The target is a TonB C-terminal domain-containing protein from Sphingomonas.

Target sequence: MLQAVLTFALLASAGKATSAQLISVQLDYPPTALRARSEGVVAFEVKLAKNGKVIGCRVTQTSDHADLDQQTCSQLRKTAQFKPALDLMGKPVSTTYAGRLRWQLPRSAPETVPVTVPQ

Starting nanobody, numbered sequentially along the chain: QVQLQESGGGLVQPGGSLRLSCAASGFNFSNHAMSWVRQAPGEGREWVSSIMSGGGYTWYADSVKGRFTIARDNVKNTLYLLMDSLKSDDTAVYYCAKTPFYSIRGAQIYWGQGTQVTVSS

Co-folded model of the target and the binder:
């Protein structure tokens, strides 16, 4: 009985299955959405290769703005970096990753006044 | 990798002025929107101002509108906050932030170390 408890504690340090993790992404507001002041949430699903590269992207719930939807998948494919998913043996596997992206401008109206840099 | 270093804070009397600077490196500064955010003691972070990558659009919180000016120099990779007509309510640590006008779980917003602004009579 004591041997089983110690064996369980040692197995807790063995490799475990882990899901893919988003590390970073760079997205720019689409110029059309900026001019229209469009905002919204895009639900998406990306397909990840074993090395964590994005090899597919689809919108699973629209923001109701086609430009925001299209920009989400386009920029996720180009710029997103993921930590790979691992199986129970600790080996990288291809997987899907579901997420939500909120596009949101600051609440105040934009200003176009000339900028001043003090000397 | 991404480095943001704020400067220009200090002690000033009400009605005074300060210019904050944020030196940026480790990324393509000219391609990113930038923001100033502040945090008073015991409070959460408060968004102050933002500027688009091209510099043509700016945004201000209502509490600073007309008193603060955000600017950027894409040649020097530097963000500025010109603060005029300072009030005691402006006392806070001011942070420079690489703000992309979106949010997604897991993605990091990069902060500087901050610069203290103290407005006292």
């Amino acid at each position: 009985m004591l041997q089983a408890v110690l064996t369980f504690a040692l197995l807790a340090s063995a490799g475990k299955a882990t899901s893919a993790q988003l590390i970073s992404v760079q997205l720019d507001y689409p110029p059309t959405a900026l001019r229209a002041r469009s905002e919204g949430v895009v639900a998406f699903e990306v397909k990840l290769a074993k090395n964590g590269k994005v090899i597919g992207c689809r919108v699973t719930q629209t923001s109701d703005h086609a430009d925001l939807d299209q920009q989400t998948c386009s920029q996720l494919r180009k710029t997103a970096q993921f930590k790979p998913a691992l199986d129970l043996m600790g080996k990288p596997v291809s997987t899907t990753y579901a997420g939500r992206l909120r596009w949101q401008l600051p609440r105040s109206a934009p200003e176009t006044v000339p900028v001043t840099v003090p000397q | 990798q991404v480095q943001l270093q704020e400067s220009g804070g200090g002690l000033v009397q009400p009605g005074g002025s300060l210019r904050l600077s944020c030196a940026a490196s480790g990324f393509n500064f000219s391609n990113h929107a930038m923001s100033w955010v502040r945090q008073a003691p015991g409070e959460g972070r408060e968004w102050v101002s933002s500027i688009m990558s091209g510099g043509g659009y700016t945004w201000y919180a209502d509490s600073v509108k007309g008193r603060f000016t955000i600017a950027r120099d894409n040649v020097k990779n530097t963000l500025y906050l010109l603060m005029d007509s300072l009030k005691s309510d402006d006392t806070a640590v001011y942070y420079c932030a690489k703000t992309p006008f979106y949010s997604i779980r897991g993605a990091q917003i990069y902060w500087g170390q901050g610069t203290q602004v103290t407005v006292s009579s």

All structures and binding effects described here are computed predictions, not measurements.

## Trial 1: Tyr102 and Ser103

Introduced into this binder, p.Tyr102Phe and p.Ser103Asn are a predicted setback for binding. In the starting design, our first baseline, CDR3 residue Tyr102 hydrogen-bonds to the backbone of target Val25 and Leu27, while Ser103 pairs backbone to backbone with target Arg102. The variant has no reliable pose. Losing the tyrosine hydroxyl may matter, but neither change is tested alone.

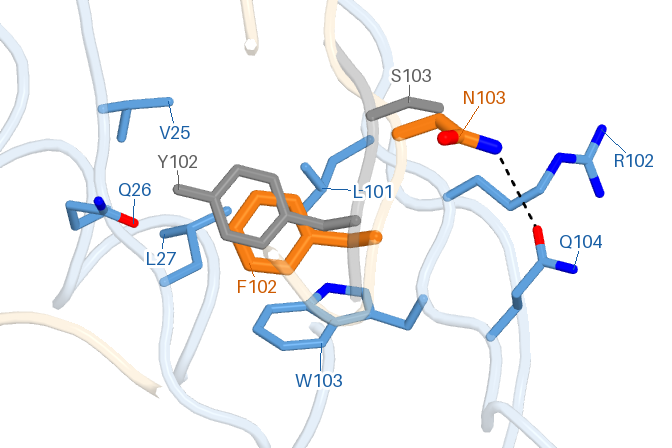
p.Tyr102Phe and p.Ser103Asn near target Val25, Leu27 and Arg102, with old side chains gray, new ones orange and target residues blue. Throughout, dashed lines are the polar contacts of just the one model drawn; the description keeps to bonds found in a majority of the models.

## Trial 2: Tyr102 and Ile104

The modelled outcome of p.Tyr102Phe with p.Ile104Phe is a less stable complex, of uncertain geometry. Binder Ile104 rests against target Leu22, Phe44 and Leu101. Phenylalanine keeps it hydrophobic but alters its shape, an effect we cannot separate from the missing hydroxyl at 102.

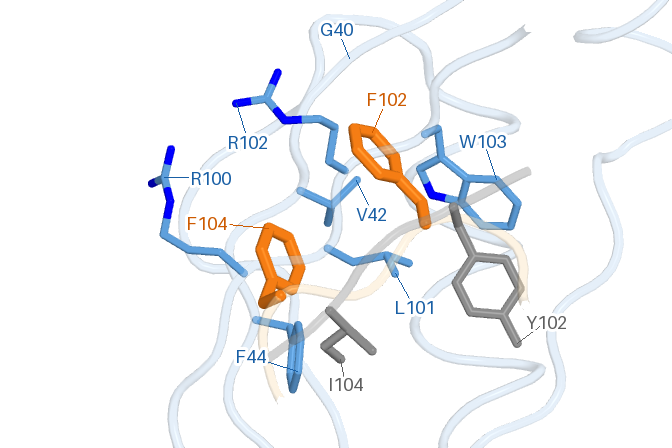
p.Tyr102Phe and p.Ile104Phe overlaid on the baseline pose, near target Phe44, Leu101 and Trp103.

## Trial 3: Tyr102 and Ala107

Following p.Tyr102Phe and p.Ala107Gly, the target is expected to be bound worse than by the baseline. Binder Ala107 only grazes target Leu22, Ile23 and Val25, though glycine could loosen CDR3. Again no clear pose emerges, and suspicion falls on the recurring p.Tyr102Phe.

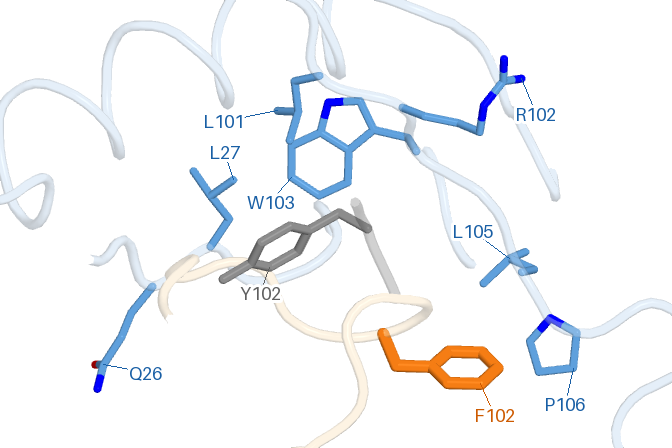
p.Tyr102Phe overlaid on the baseline pose, near target Gln26, Leu27 and Trp103.

## Trial 4: Ser103 and Gly106

Here p.Ser103Thr and p.Gly106Asn are examined. Predicted binding is diminished, and the variant cannot be placed reliably. Binder Ser103 bonds through its backbone, and Gly106 just brushes target Leu22 and Ile23. These contacts do not explain the loss, although larger residues might alter the loop's shape.

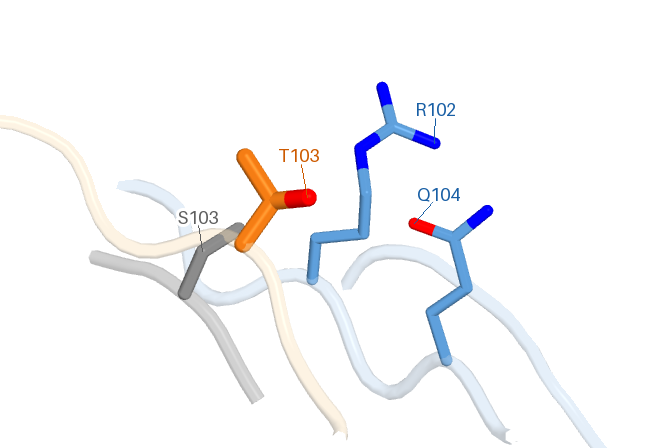
p.Ser103Thr overlaid on the baseline pose, beside target Arg102 and Gln104.

## Trial 5: Ile104

Introduced alone, p.Ile104Trp is a setback for predicted binding and leaves no dependable pose. The bulky indole may not fit where isoleucine meets target Leu22, Phe44 and Leu101. A hydrophobic patch does not necessarily reward a bigger hydrophobic side chain.

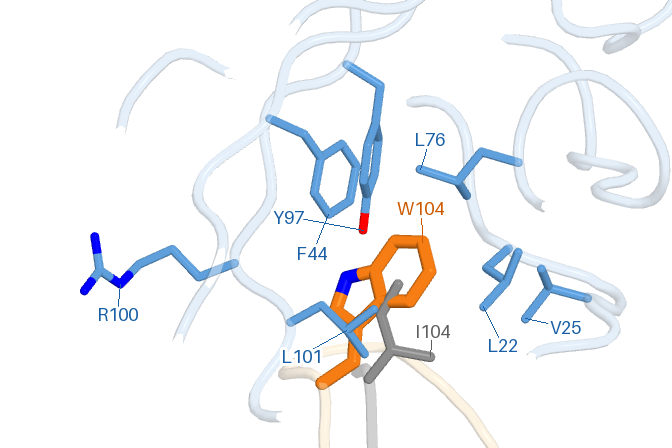
p.Ile104Trp near target Leu22, Phe44 and Leu101.

## Trial 6: Thr58 and Ile104

Together, p.Thr58His and p.Ile104Gln destabilize the modelled complex. In CDR2, Thr58 uses both backbone and side chain to bond with the backbone of target Glu111. The new contacts are uncertain, but histidine removes that hydroxyl and glutamine brings a polar amide to a hydrophobic patch, so either could hurt.

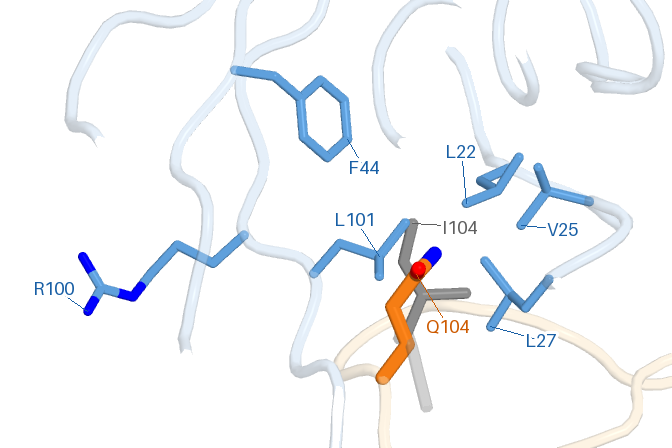
p.Ile104Gln near target Leu22, Phe44 and Leu101.

## Trial 7: Ser50 and Tyr57

Following p.Ser50Phe and p.Tyr57Arg in CDR2, predicted binding is weaker than the baseline's, with no settled pose. Binder Ser50 has no steady target contact, while Tyr57 lies against target Leu34 and Thr112. Arginine may replace that ring poorly, or phenylalanine may crowd its neighbors.

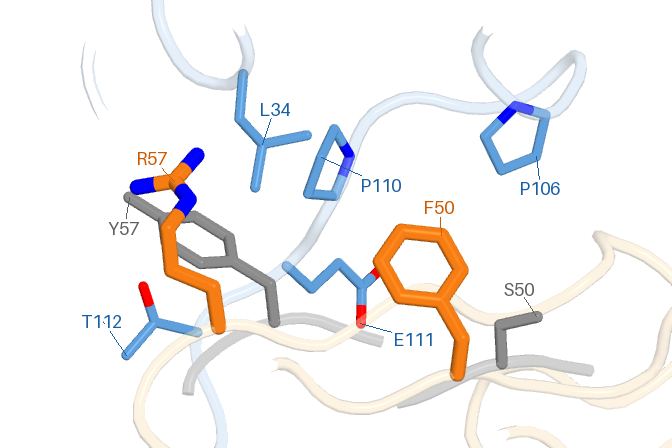
p.Ser50Phe and p.Tyr57Arg near target Leu34, Pro106 and Thr112.

## Trial 8: Arg105

Here p.Arg105Ala is examined. Computed binding is essentially unaffected. The binder's arginine only skims target Leu22 and Tyr97, and alanine still brushes Leu22, so the long charged side chain seems dispensable. Framework Tyr80 also loses contact with target Val117. The change is not kept.

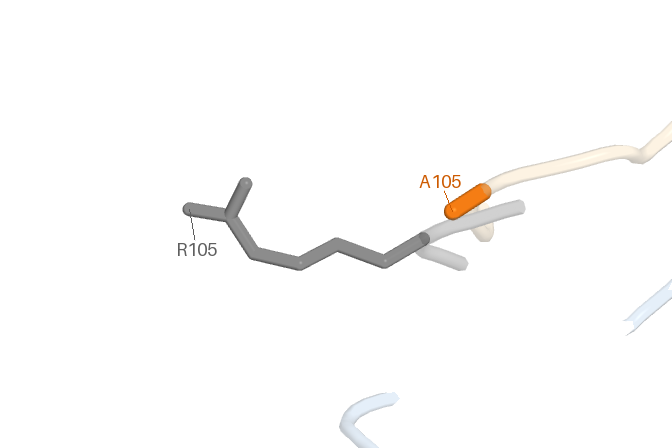
p.Arg105Ala, with no target residue close enough to draw.

## Trial 9: Tyr57 and Phe101

Introduced together, p.Tyr57Leu and p.Phe101Tyr are a predicted setback. Binder Phe101 sits against target Tyr29 and Pro106 and pairs with the backbone of target Gln104. An added hydroxyl may be unwelcome there, or leucine at 57 may cover target Leu34 less well. No trustworthy pose distinguishes these possibilities.

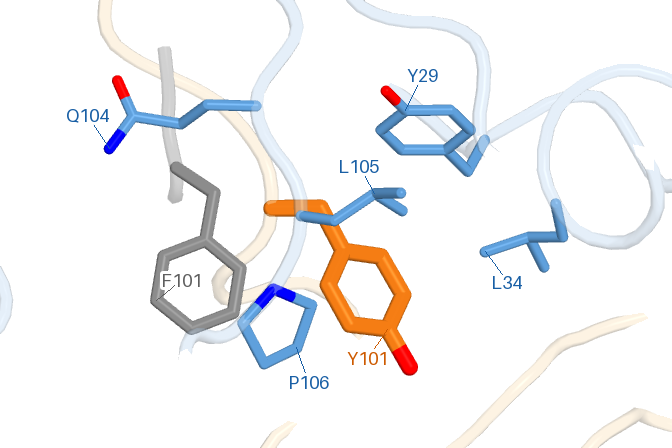
p.Phe101Tyr near target Tyr29, Gln104 and Pro106.

## Trial 10: Trp59

The computed outcome of p.Trp59Gln is a destabilized complex with an uncertain pose. In CDR2, Trp59 spans target Leu34, Pro106 and Pro110. Proline rings pack well against aromatic faces, and a small polar amide probably cannot supply that surface.

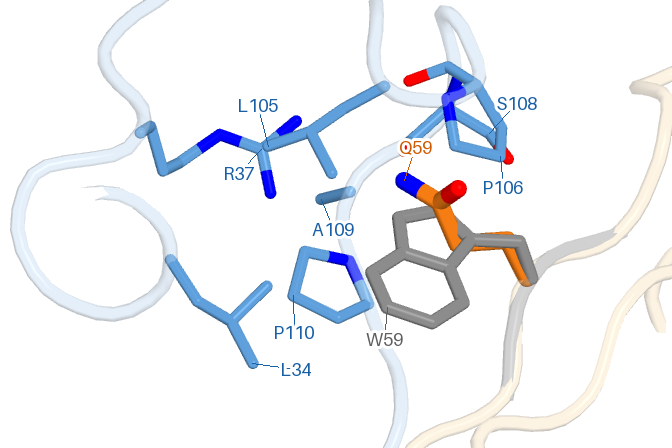
p.Trp59Gln overlaid on the baseline pose, near target Leu34, Pro106 and Pro110.

## Trial 11: His32 and Arg105

Following p.His32Ser and p.Arg105Pro, the target is predicted to be bound better than by the baseline. In CDR1, Ser32 keeps histidine's light contact with target Gln26 and also grazes Asp28. Binder Pro105 brushes target Leu22 and Tyr97, as arginine does, plus Arg100. The pose shifts, separating binder Tyr57 from target Thr112 and binder Tyr80 from target Val117.

Such faint contacts hardly explain the gain. Proline may stiffen CDR3 favorably, but its contribution is not isolated. Both changes enter the baseline.

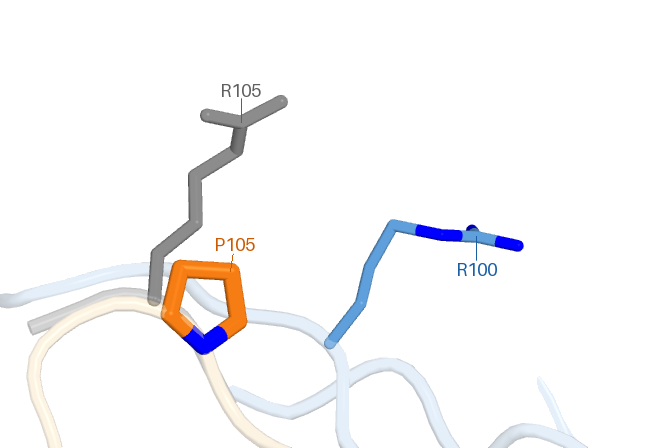
p.Arg105Pro beside target Arg100.

## Trial 12: Trp59 and Thr99

Here p.Trp59Phe and p.Thr99Ser are examined. Modelled binding is diminished, and the pose is unresolved. Binder Trp59 now covers target Leu34 and Pro106, whereas Thr99 makes no lasting target contact. A smaller ring may be insufficient, though serine could also disturb CDR3 internally.

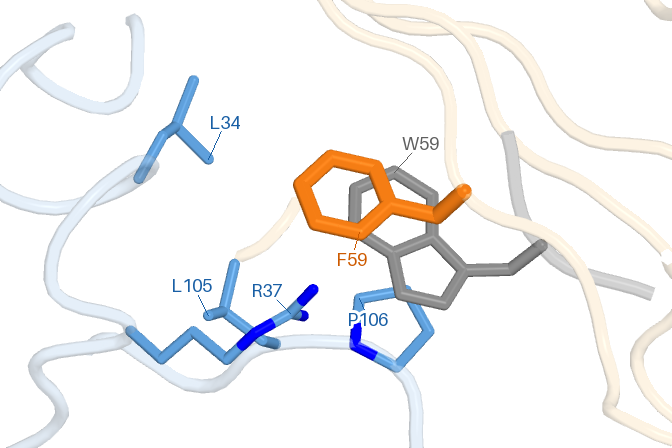
p.Trp59Phe near target Leu34, Leu105 and Pro106.

## Trial 13: Ile104 and Pro105

Introduced into the baseline, p.Ile104Gln and p.Pro105Met are a large predicted setback, with no reliable pose. Glutamine again offers a polar group to target Leu22, Phe44 and Leu101, while methionine releases proline's backbone constraint. Both packing and loop shape may suffer.

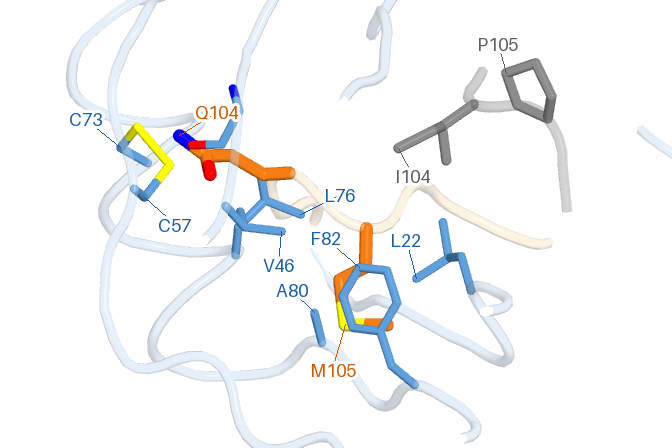
p.Ile104Gln and p.Pro105Met overlaid on the baseline pose, near target Leu22, Val46 and Leu76.

## Trial 14: Tyr57 and Gly106

Combined, p.Tyr57Phe and p.Gly106Ser strongly destabilize the predicted complex and leave its geometry uncertain. Phenylalanine should still be able to meet target Leu34, so the contacts offer little explanation. Both variants replacing binder Gly106 fare worse, hinting that the loop needs glycine's flexibility, but each carries another change.

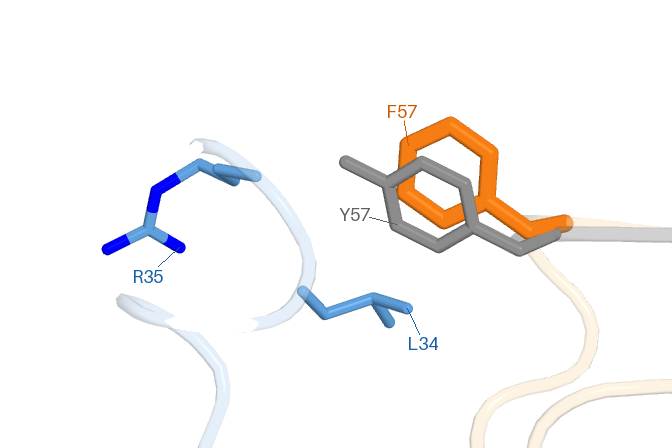
p.Tyr57Phe overlaid on the baseline pose, beside target Leu34 and Arg35.

## Trial 15: Met52

Following p.Met52Val, the target is expected to be bound better than by the baseline. Both side chains touch Leu34 on a target helix. With valine the pose shifts: binder Ser53 gains a hydrogen bond to target Asp28, and binder Trp59 leaves Leu34. The shorter, branched residue may let CDR2 settle more comfortably. The change is carried forward.

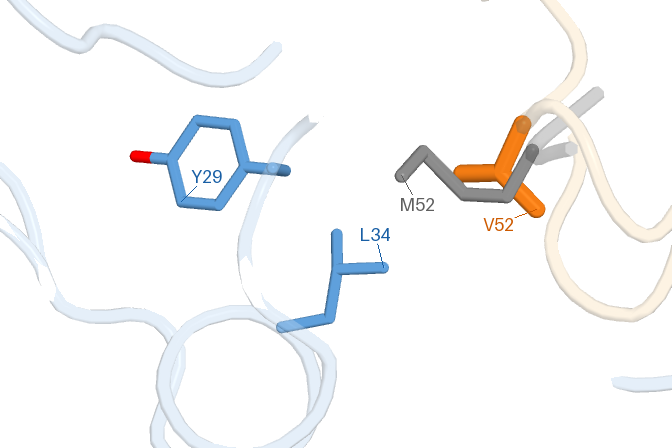
p.Met52Val beside target Tyr29 and Leu34.

## Trial 16: Thr58 and Tyr102

Here p.Thr58Val and p.Tyr102Leu are examined. Predicted binding is sharply diminished, with no clear pose. Each change removes a hydroxyl that bonds to the target backbone, at Glu111 for threonine and at Val25 and Leu27 for tyrosine. Leucine also lacks the ring that meets target Leu27, Leu101 and Trp103. Any of these losses could contribute.

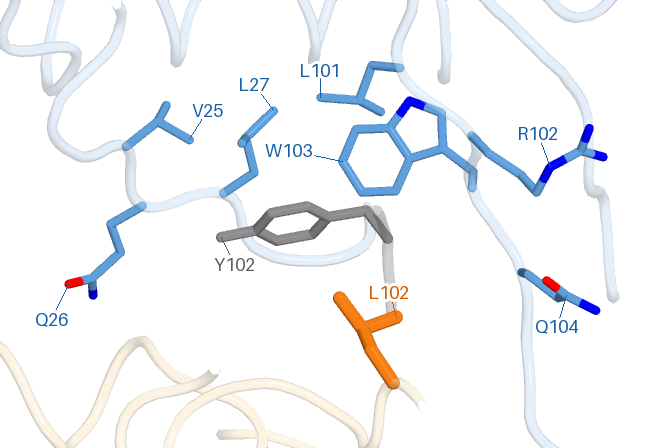
p.Tyr102Leu overlaid on the baseline pose, near target Val25, Leu27 and Trp103.

## Trial 17: Ile104 and Ala107

Introduced together, p.Ile104Tyr and p.Ala107Leu are a predicted improvement. Binder Tyr104 keeps target Leu22 but trades Phe44 and Leu101 for Val25, both packing against it and hydrogen-bonding to its backbone. Binder Leu107 has no steady contact, whereas alanine grazes target Leu22 and Val25.

A ring with a well-placed hydroxyl may offer what tryptophan, phenylalanine and glutamine do not, although leucine could help indirectly. Both changes join the baseline.

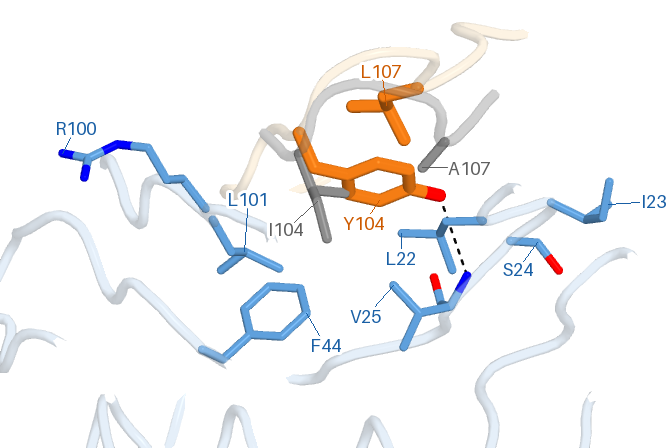
p.Ile104Tyr and p.Ala107Leu near target Leu22, Val25 and Phe44.

## Trial 18: Ser50

The modelled outcome of p.Ser50Gly is a much less stable complex that lacks a dependable pose. Binder Ser50 only brushes target Pro106, too little to explain the loss. It may instead support the binder's structure near Trp47 and Trp59.

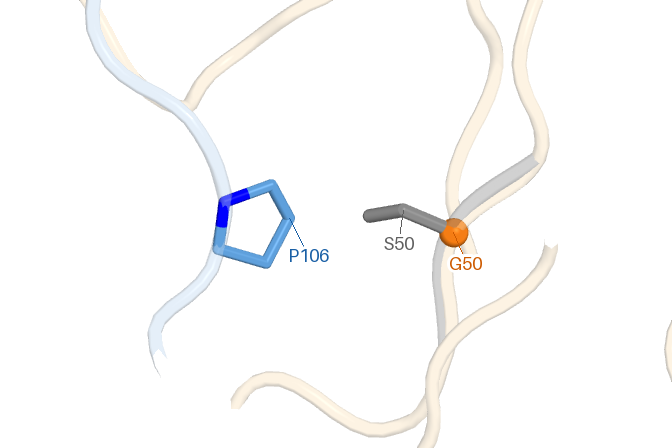
p.Ser50Gly overlaid on the baseline pose, beside target Pro106.

## Trial 19: Ser32 and Tyr57

Following p.Ser32Tyr and p.Tyr57Glu, predicted binding is far worse than the baseline's. Binder position 32 still just touches target Gln26. Binder Glu57 forms a salt bridge with target Arg37 in place of tyrosine's packing against Leu34 and Pro110, and binder Trp59 regains Leu34. A salt bridge may not repay lost packing, though the bulkier Tyr32 could share the blame.

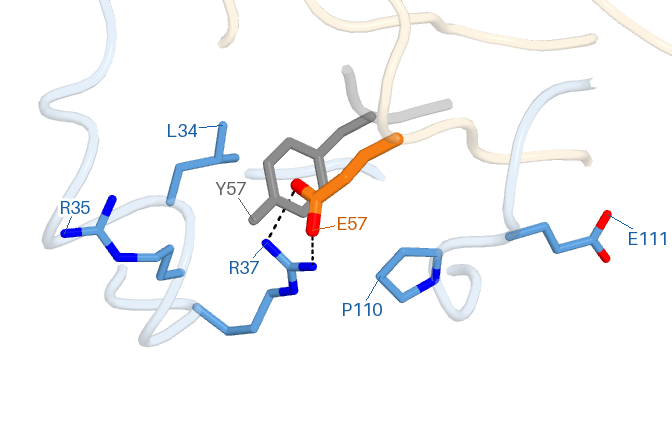
p.Tyr57Glu near target Leu34, Arg37 and Pro110.

## What the target favors

The best design carries p.His32Ser, p.Met52Val, p.Ile104Tyr, p.Arg105Pro and p.Ala107Leu. It has a confidently modelled interface and is predicted to bind far better than the start.

Final sequence: QVQLQESGGGLVQPGGSLRLSCAASGFNFSNSAMSWVRQAPGEGREWVSSIVSGGGYTWYADSVKGRFTIARDNVKNTLYLLMDSLKSDDTAVYYCAKTPFYSYPGLQIYWGQGTQVTVSS

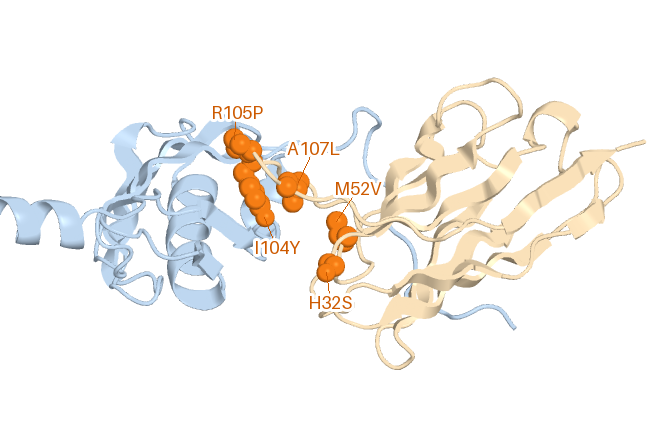
The final complex, with the target pale blue, the binder pale orange and side chains that differ from the start as orange spheres.

The predictions favor a CDR3 that combines backbone pairing with aromatic packing. Binder Phe101 and Ser103 pair with target Gln104 and Arg102, while binder Tyr102 and Tyr104 cover hydrophobic residues and offer hydroxyls to the target backbone around Val25. Proline at binder 105 and glycine at 106 appear to suit this loop.

In CDR2, they favor compact Val52 and aromatic Tyr57 against target Leu34, Thr58 bonded to target Glu111, and broad Trp59 over target Leu105, Pro106 and Pro110, with Ser50 retained. Framework Arg19, Trp47, Tyr60, Tyr80 and Leu82 extend the interface along the target's C-terminal tail but are untested.

The clearest changes to avoid in the binder are glycine at 50, glutamine at 59 and tryptophan at 104. Paired changes also argue, less directly, against replacing Tyr57, Thr58, Tyr102 or Gly106, even with a close chemical relative.